The target is a bacterial DUF4143 domain-containing protein, possibly a single domain of it, with the sequence: MFDLGVINALCRRLEAEPVRGTNLYGRLFERFIILEIYRLNRYSEKDWPMFYWRTSQGAEVDIVLETRREILGVEIKSKGQIRPSDLRGLYSFLGDYKGSRGICITTSDRPYEVNGIECLPWQEFFQKFFP

The starting design is a minibinder of 94 residues: ELRAIIEWLRETAEIIKNSKHGKKPKKDHKALKPPFNSKDFLADLLLIFVAIIAINNDDDNIEEKVEEAEKIAENDDPETIKDIFEKLLEKFEQ

The two are predicted to dock like this:
Amino acid sequence: MFDLGVINALCRRLEAEPVRGTNLYGRLFERFIILEIYRLNRYSEKDWPMFYWRTSQGAEVDIVLETRREILGVEIKSKGQIRPSDLRGLYSFLGDYKGSRGICITTSDRPYEVNGIECLPWQEFFQKFFP
Amino acid sequence: ELRAIIEWLRETAEIIKNSKHGKKPKKDHKALKPPFNSKDFLADLLLIFVAIIAINNDDDNIEEKVEEAEKIAENDDPETIKDIFEKLLEKFEQ
């Protein structure tokens, strides 16, 4: 079914290659996570509407999921150490949508929080929301 | 390992082909942008596949191949992108 190790190996190989002046690893990681969320959302028949969010002032959130219980703002980062500056889009989103929940998908080994935002390893995100 | 990635690509492409996209949000918010449509998903799938092929072939120019795929995805219609993806799958498996 889903093979998390395969994609992790792909992303590590891309990062090790000499990639001139681009953040190719980060771009492919983000695209993969979005595609996998879409795939599992359809496969599980949850069919939560999926959007991205962008204000006129440039605040962005990679994915917004309208679940039955809550609206999730999901940011995707191809690194393990998340700083508050990485989450400015999520903070803006949470301010606009009372009752929403913010999650940052990371490559860390363990979950943690940054100023109230739950930072989850990508494997745990999928296990939690698409068991 | 490589086989598992190819199967993931096939399954994802099939799901995209059989799905309807463009559902409006339940709440009408100005900042919410339309969801990804099937072209956006197919384009992303093509980019990932091209990167996988380049890595598998030990190509020195992975970035250039991904950039070429991005131009195709931006300039061609969804059916053309789908045809390219399927032809690459068939050729790769030979």
């Amino acid at each position: 079914m889903f093979d998390l190790g395969v994609i992790n190996a792909l992303c590590r190989r891309l990062e090790a290659e000499p990639v001139r002046g681009t953040n190719l690893y980060g771009r492919l990681f983000e695209r993969f996570i979005i595609l996998e969320i879409y795939r599992l959302n359809r496969y599980s028949e949850k069919d939560w509407p999926m959007f991205y969010w962008r204000t006129s002032q440039g605040a962005e959130v990679d994915i917004v999921l309208e679940t039955r219980r809550e609206i999730l703002g999901v940011e995707i980062k191809s690194k393990g150490q998340i700083r508050p500056s990485d989450l400015r889009g999520l903070y803006s989103f949470l301010g606009d949508y009372k009752g929403s929940r913010g999650i940052c998908i990371t490559t860390s080994d363990r979950p943690y929080e940054v100023n109230g935002i739950e930072c989850l390893p990508w494997q745990e995100f999928f296990q939690k929301f698409f068991p | 390992e490589l086989r598992a990635i190819i199967e993931w690509l096939r399954e994802t492409a099939e799901i995209i082909k059989n799905s309807k996209h463009g559902k409006k949000p339940k709440k009408d918010h100005k900042a919410l942008k339309p969801p990804f449509n099937s072209k956006d998903f197919l384009a992303d799938l093509l980019l990932i596949f091209v990167a996988i092929i380049a890595i598998n072939n030990d190509d020195d120019n992975i970035e250039e191949k991904v950039e070429e795929a991005e131009k195709i995805a931006e300039n061609d219609d969804p059916e053309t992108i789908k045809d390219i993806f399927e032809k690459l799958l068939e050729k790769f498996e030979q």

The site has two parts. On the target's helices, hydrophobic residues such as Leu10, Phe32, Leu35 and Tyr38 lie among arginines, including Arg27, Arg31 and Arg39, and the binder's three helices rest against this surface. Beside it, the target's segment from Met50 to Thr55 offers aromatic rings and exposed backbone to the long loop between the binder's first two helices. All structures and binding changes described here are computed predictions, not experimental observations. Each step mutates the baseline, meaning the best binder so far.

The first mutation, L32E in the long loop, is predicted to boost binding. Leu32 lies against the target's Phe51, Trp53 and Val64. Glutamate gives up that packing and takes over, from the binder's Ala31, a backbone hydrogen bond with target Arg54. The binder's Lys33 moves onto the two vacated rings, while its Lys26 and His29 lose contacts. The gain may therefore reflect a shift in how the loop sits. L32E enters the baseline.

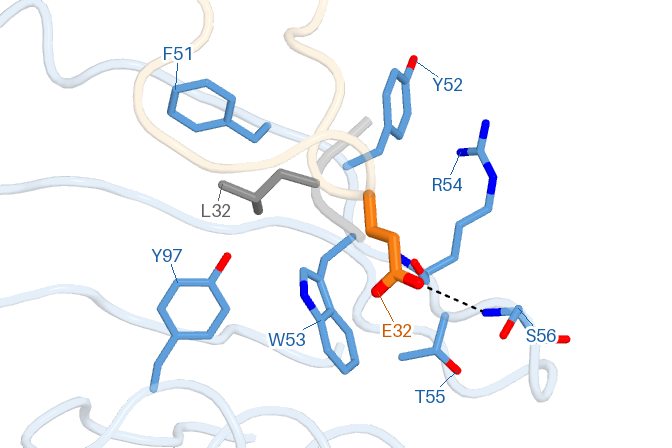
L32E beside target Phe51, Trp53 and Arg54, with the old side chain gray, the new one orange and target residues blue. Here and below, any dashes link polar atoms that lie close in one sampled model; a bond that most other predictions lack is treated as absent in the text.

Reversing the charge with E32K comes out behind in the prediction. Lys32 loses the backbone bond to target Arg54 and finds no lasting partner. Its neighbors suffer too: binder Lys33 loses its salt bridge to target Glu66, and binder Pro34 its backbone bond to target Tyr52. A positive charge near the target's arginine plausibly unsettles the loop, and Glu32 stays.

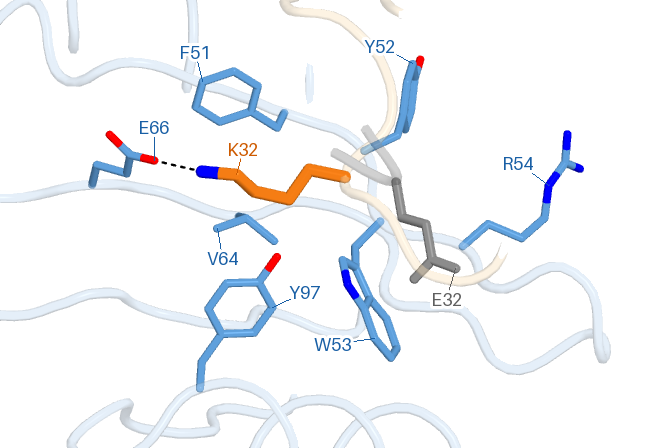
E32K with target Tyr52, Trp53, Arg54 and Glu66.

A neutral replacement, E32N, is level with the baseline by the score. Asparagine preserves the backbone bond and rests against target Arg54 and Thr55. A negative charge thus seems unnecessary, since two polar residues serve about equally where leucine and lysine do less well. The baseline keeps glutamate.

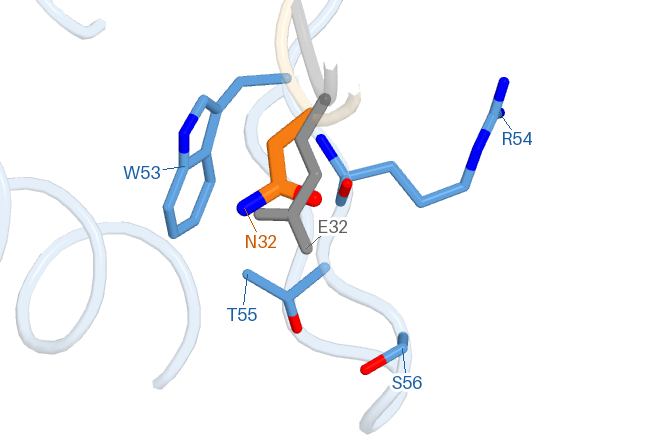
E32N next to target Trp53, Arg54 and Thr55.

The next step combines I5L, E32L, P35K and F41Y, and is computed to be strongly unfavorable. In the baseline, binder Ile5 touches target Ala9, binder Pro35 lies on target Phe51, and Phe41 of the binder's second helix sits among target Leu35, Tyr38 and Met50. The variant cannot be placed reliably, so its contacts are unknown. It reverses the earlier gain at position 32 and adds polar groups at two hydrophobic contacts, but no single mutation can be blamed. The set is dropped.

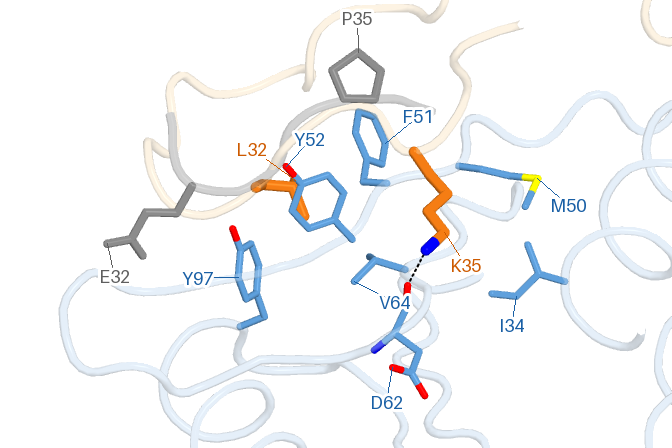
P35K and E32L near target Met50, Phe51, Tyr52 and Val64.

Together, F41W and I55V underperform severely in silico, again without a dependable binding geometry. Both lie in the second helix, where Ile55 ordinarily meets target Glu17. Tryptophan may be too bulky for the space that phenylalanine fills, although the shorter valine could contribute. Neither is kept.

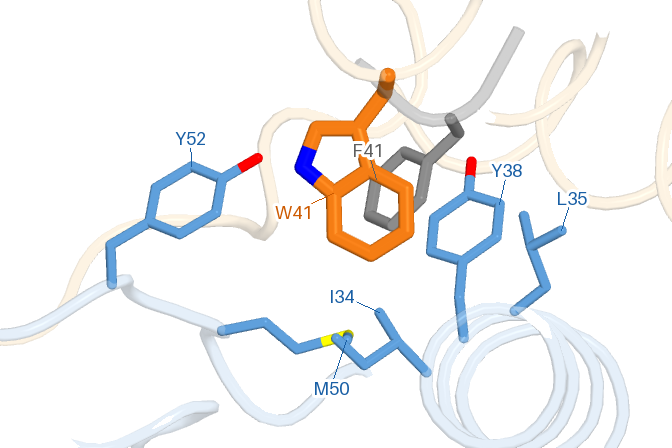
F41W, laid onto the earlier design's pose, among target Leu35, Tyr38 and Met50.

F41E alone is far inferior by the score and is discarded. With the ring gone from target Leu35, Tyr38 and Met50, the model no longer settles on a trustworthy complex. This step isolates position 41, and the likely cost is that of losing hydrophobic packing while forcing a carboxylate into largely nonpolar surroundings.

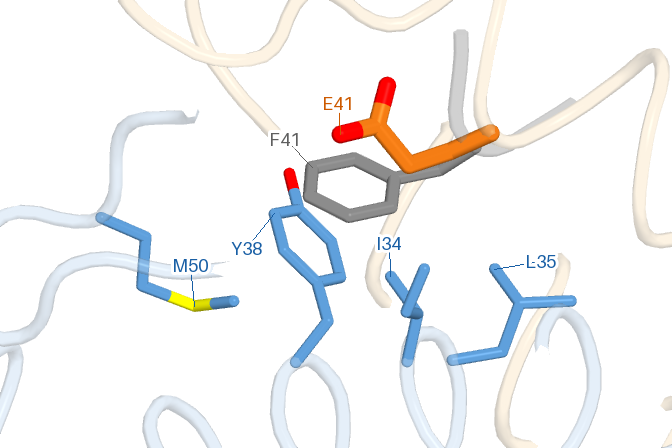
F41E facing target Ile34, Leu35, Tyr38 and Met50.

Trimming the far end of the second helix with I55A is predicted to diminish binding. Alanine still touches target Glu17, as isoleucine does, so the contacts offer no clear explanation. The larger side chain may simply bury more surface, and it remains in the baseline.

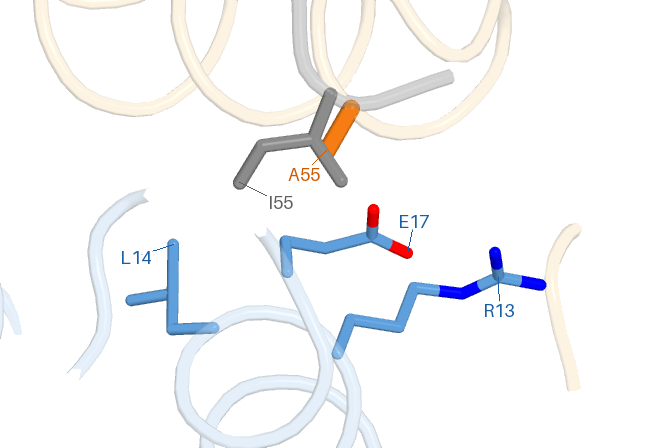
I55A alongside target Arg13, Leu14 and Glu17.

D44E, also in the second helix, comes out far behind in the prediction. Asp44 forms a salt bridge with target Arg31 and lies against target Leu35, whereas the glutamate variant has no reliably modelled position. The charge is unchanged, which suggests that the extra methylene is hard to accommodate. Aspartate is retained.

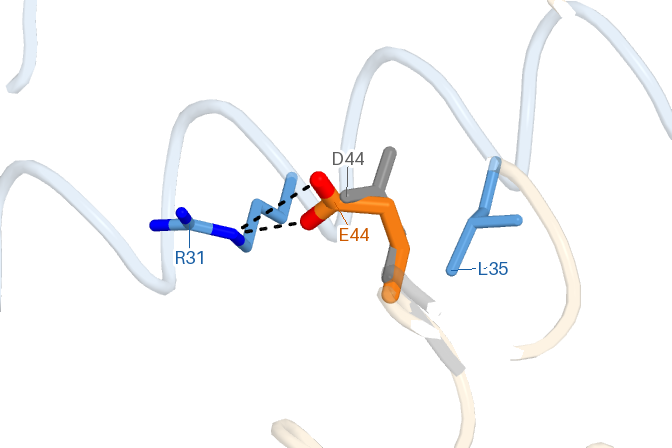
D44E opposite target Arg31 and Leu35.

In the first helix, I15L is computed to be favorable. Leucine keeps isoleucine's contacts with target Tyr38, Arg39 and Arg42, reaches Tyr43 as well, and adds a backbone hydrogen bond to Arg42. Binder Thr12 gains a hydrogen bond to target Arg39, though binder Ser19 loses one to target Tyr38. Moving the side chain's branch outward probably suits both the helix and this ledge of rings and arginine stems. I15L is carried forward.

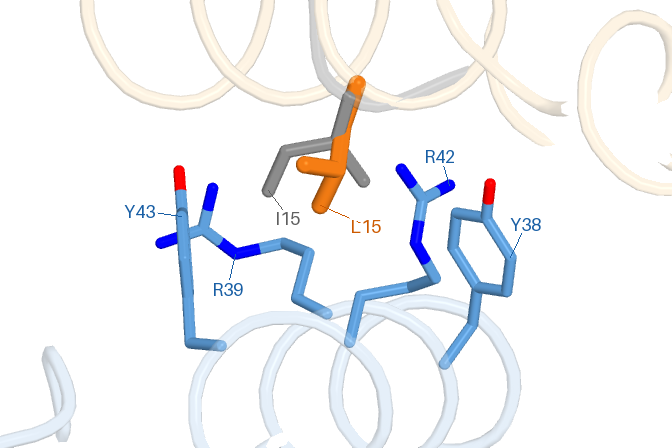
I15L against target Tyr38, Arg39, Arg42 and Tyr43.

The group E1D, A4I, I5L and F36M outperforms that baseline in silico. Ile4 packs against target Val6, which alanine only grazes. Asp1 remains peripheral, and Leu5 keeps the contacts with target Ala9 and Leu10. In the loop, Met36 fits where phenylalanine does, among target Ile34, Met50, Phe51, Tyr52 and Ile63, with the same backbone bond to Met50. Position 4 shows the clearest change in packing, but the credit cannot be divided. All four mutations join the baseline.

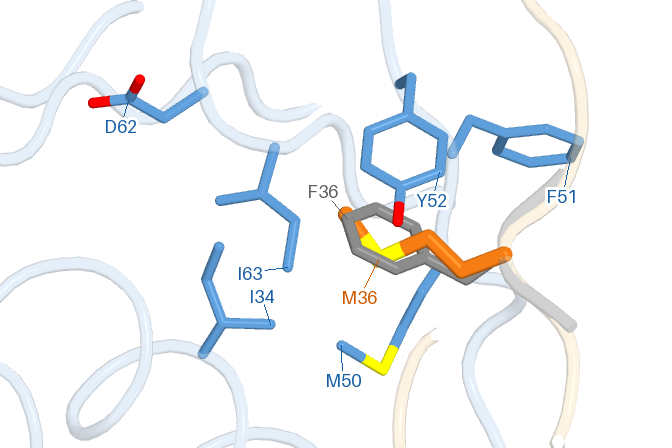
F36M surrounded by target Ile34, Met50, Phe51, Tyr52 and Ile63.

Pairing L47I with F49A in the second helix is superior by the score. Leu47 only brushes target Leu28, while isoleucine lies against target Arg31. Position 49 has no persistent target contact with either side chain, so any effect there is presumably indirect. Binder Asn56 also gains a hydrogen bond to target Arg13, as some packing elsewhere is lost. A small resettling of the helix could account for the result, and both mutations are adopted.

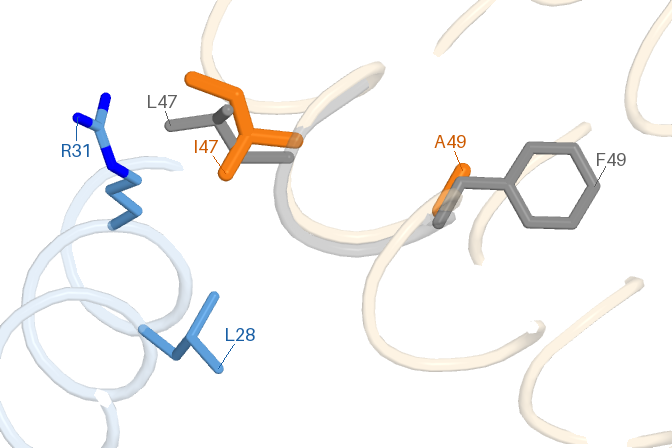
L47I and F49A with target Leu28 and Arg31.

P34R with I48L leaves predicted binding essentially unchanged. Arg34 maintains proline's packing and backbone bond with target Tyr52, and Leu48 covers target Leu28, Arg31 and Phe32 just as isoleucine does. New contacts elsewhere, including a hydrogen bond from binder Asp28 to target Tyr97, bring no net advantage. The baseline stands.

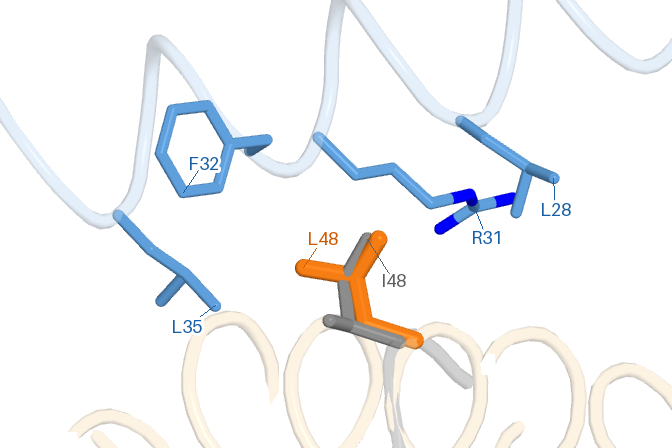
I48L among target Leu28, Arg31, Phe32 and Leu35.

A step comprising T12V, K33L, F41L and A51G is computed to be unfavorable. Val12 cannot make threonine's hydrogen bond to target Arg39. Leu33 keeps lysine's aromatic neighbors but forfeits the salt bridge to target Glu66. Leu41 no longer reaches target Met50, and Gly51 nearly loses touch with target Leu28. Any of these losses could matter, and new contacts between binder Glu11 and target Tyr43 evidently do not make up for them. None of the mutations is retained.

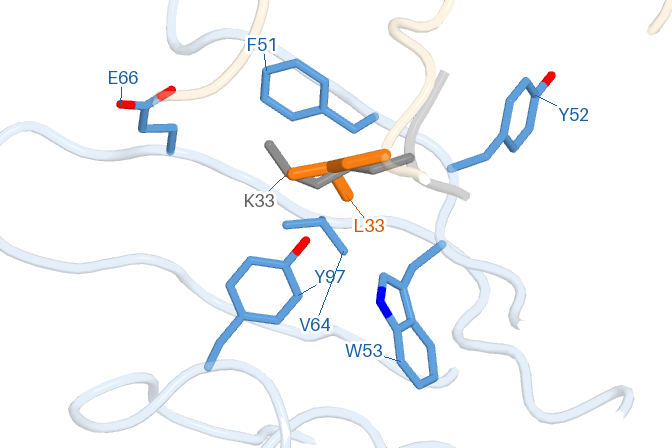
K33L near target Phe51, Trp53, Glu66 and Tyr97.

D44E, tried again on the present baseline, underperforms in silico, though less sharply than before. This time the complex is modelled with glutamate holding the salt bridge to target Arg31 and the contact with target Leu35. Binder Glu63 gains a salt bridge to target Arg27, but binder Met36 parts from target Ile34. The longer side chain may keep its partner at the expense of nearby packing. Asp44 stays.

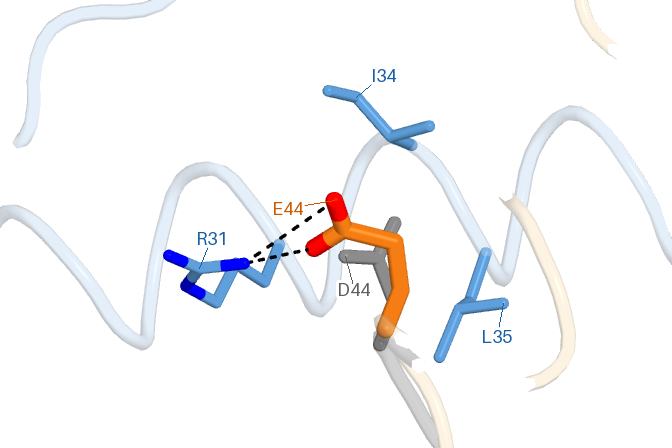
D44E beside target Arg31, Ile34 and Leu35.

On its own, P34R is computed to be neutral and is not adopted. Both residues touch target Tyr52 and bond to its backbone. That such different side chains are interchangeable suggests that this position works mainly through its main chain.

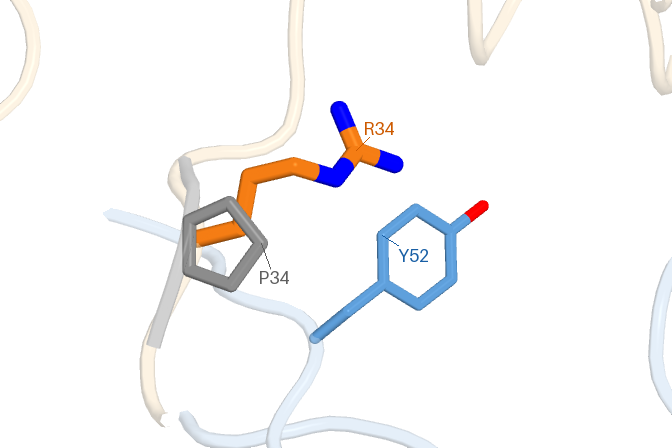
P34R next to target Tyr52.

I52L and N56Q, toward the end of the second helix, come out even with the baseline in the prediction. Leucine preserves the contact with target Leu10, while glutamine loses asparagine's hydrogen bond to target Arg13 and only skims that residue. The bond may be worth little, unless the two mutations offset each other. The baseline is unchanged.

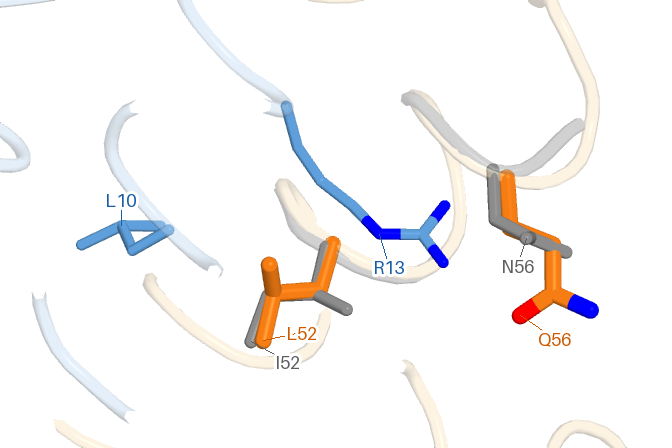
I52L and N56Q with target Leu10 and Arg13.

The combination of E32A, D40L, I62L and E70R is predicted to diminish binding. Ala32 keeps the backbone bond to target Arg54, Leu40 stays on target Tyr52, and residue 62 shifts from target Val19 to Leu24. In the third helix, Arg70 abolishes glutamate's salt bridges to target Arg27 and Arg31. Binder Lys33 also loses its hold on target Phe51, Trp53 and Glu66. Charge reversal and a disturbed loop are both plausible causes, which this step cannot separate. The set is rejected.

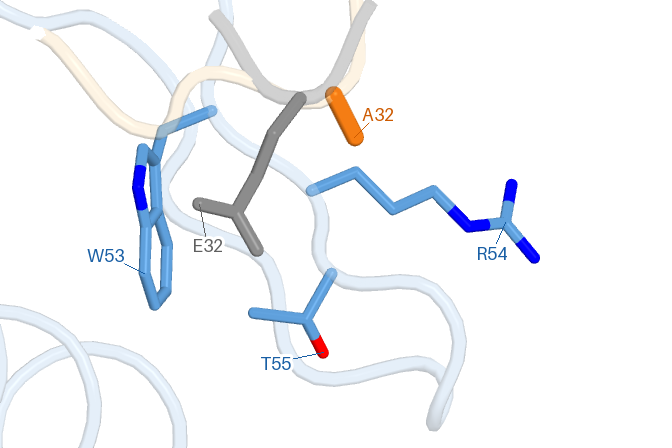
E32A alongside target Trp53, Arg54 and Thr55.

The best design overall carries E1D, A4I, I5L, I15L, L32E, F36M, L47I and F49A. It comes out far ahead of the start in the prediction, with a confidently modelled interface, and its sequence is: DLRILIEWLRETAELIKNSKHGKKPKKDHKAEKPPMNSKDFLADLLIIAVAIIAINNDDDNIEEKVEEAEKIAENDDPETIKDIFEKLLEKFEQ

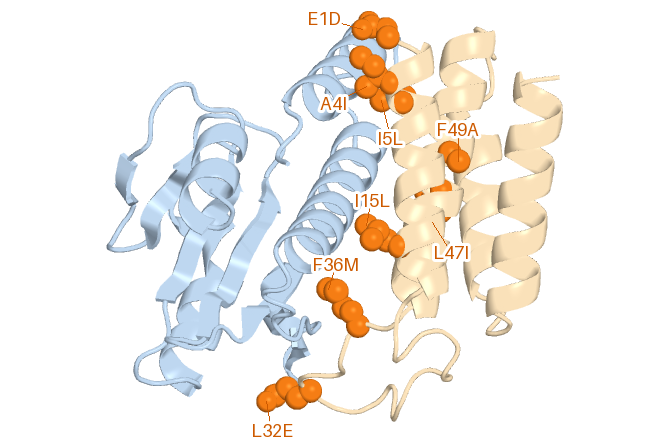
The final complex, with the target pale blue, the binder pale orange and side chains that differ from the start as orange spheres.

Against this target, the predictions favor a hydrophobic center bordered by acidic partners for the arginines. The binder's Trp8, Phe41, Leu45 and Ile48 cover the patch around target Phe32 and Leu35, and its Glu11, Asp44 and Glu70 pair with target Arg39, Arg31 and Arg27. Single mutations support phenylalanine over glutamate at binder position 41, the shorter acid at 44, leucine over isoleucine at 15, and isoleucine over alanine at 55. The binder's hydrophobic Ile4, Met36 and Ile47 are supported only as members of favorable groups.

Along the target's Met50 to Arg54, the predictions favor a loop that pairs backbone with backbone through binder positions 32, 34 and 36. Glutamate or asparagine suits position 32, and proline or arginine suits 34, while binder Lys33 lies across the target's rings and reaches its Glu66. The changes to avoid are leucine or lysine at 32, a charge at 41, a longer acid at 44 and truncation at 55. Other replacements of Phe41, and removal of the salt bridges at 33 or 70, also call for caution, although they appear only within combinations computed to be unfavorable.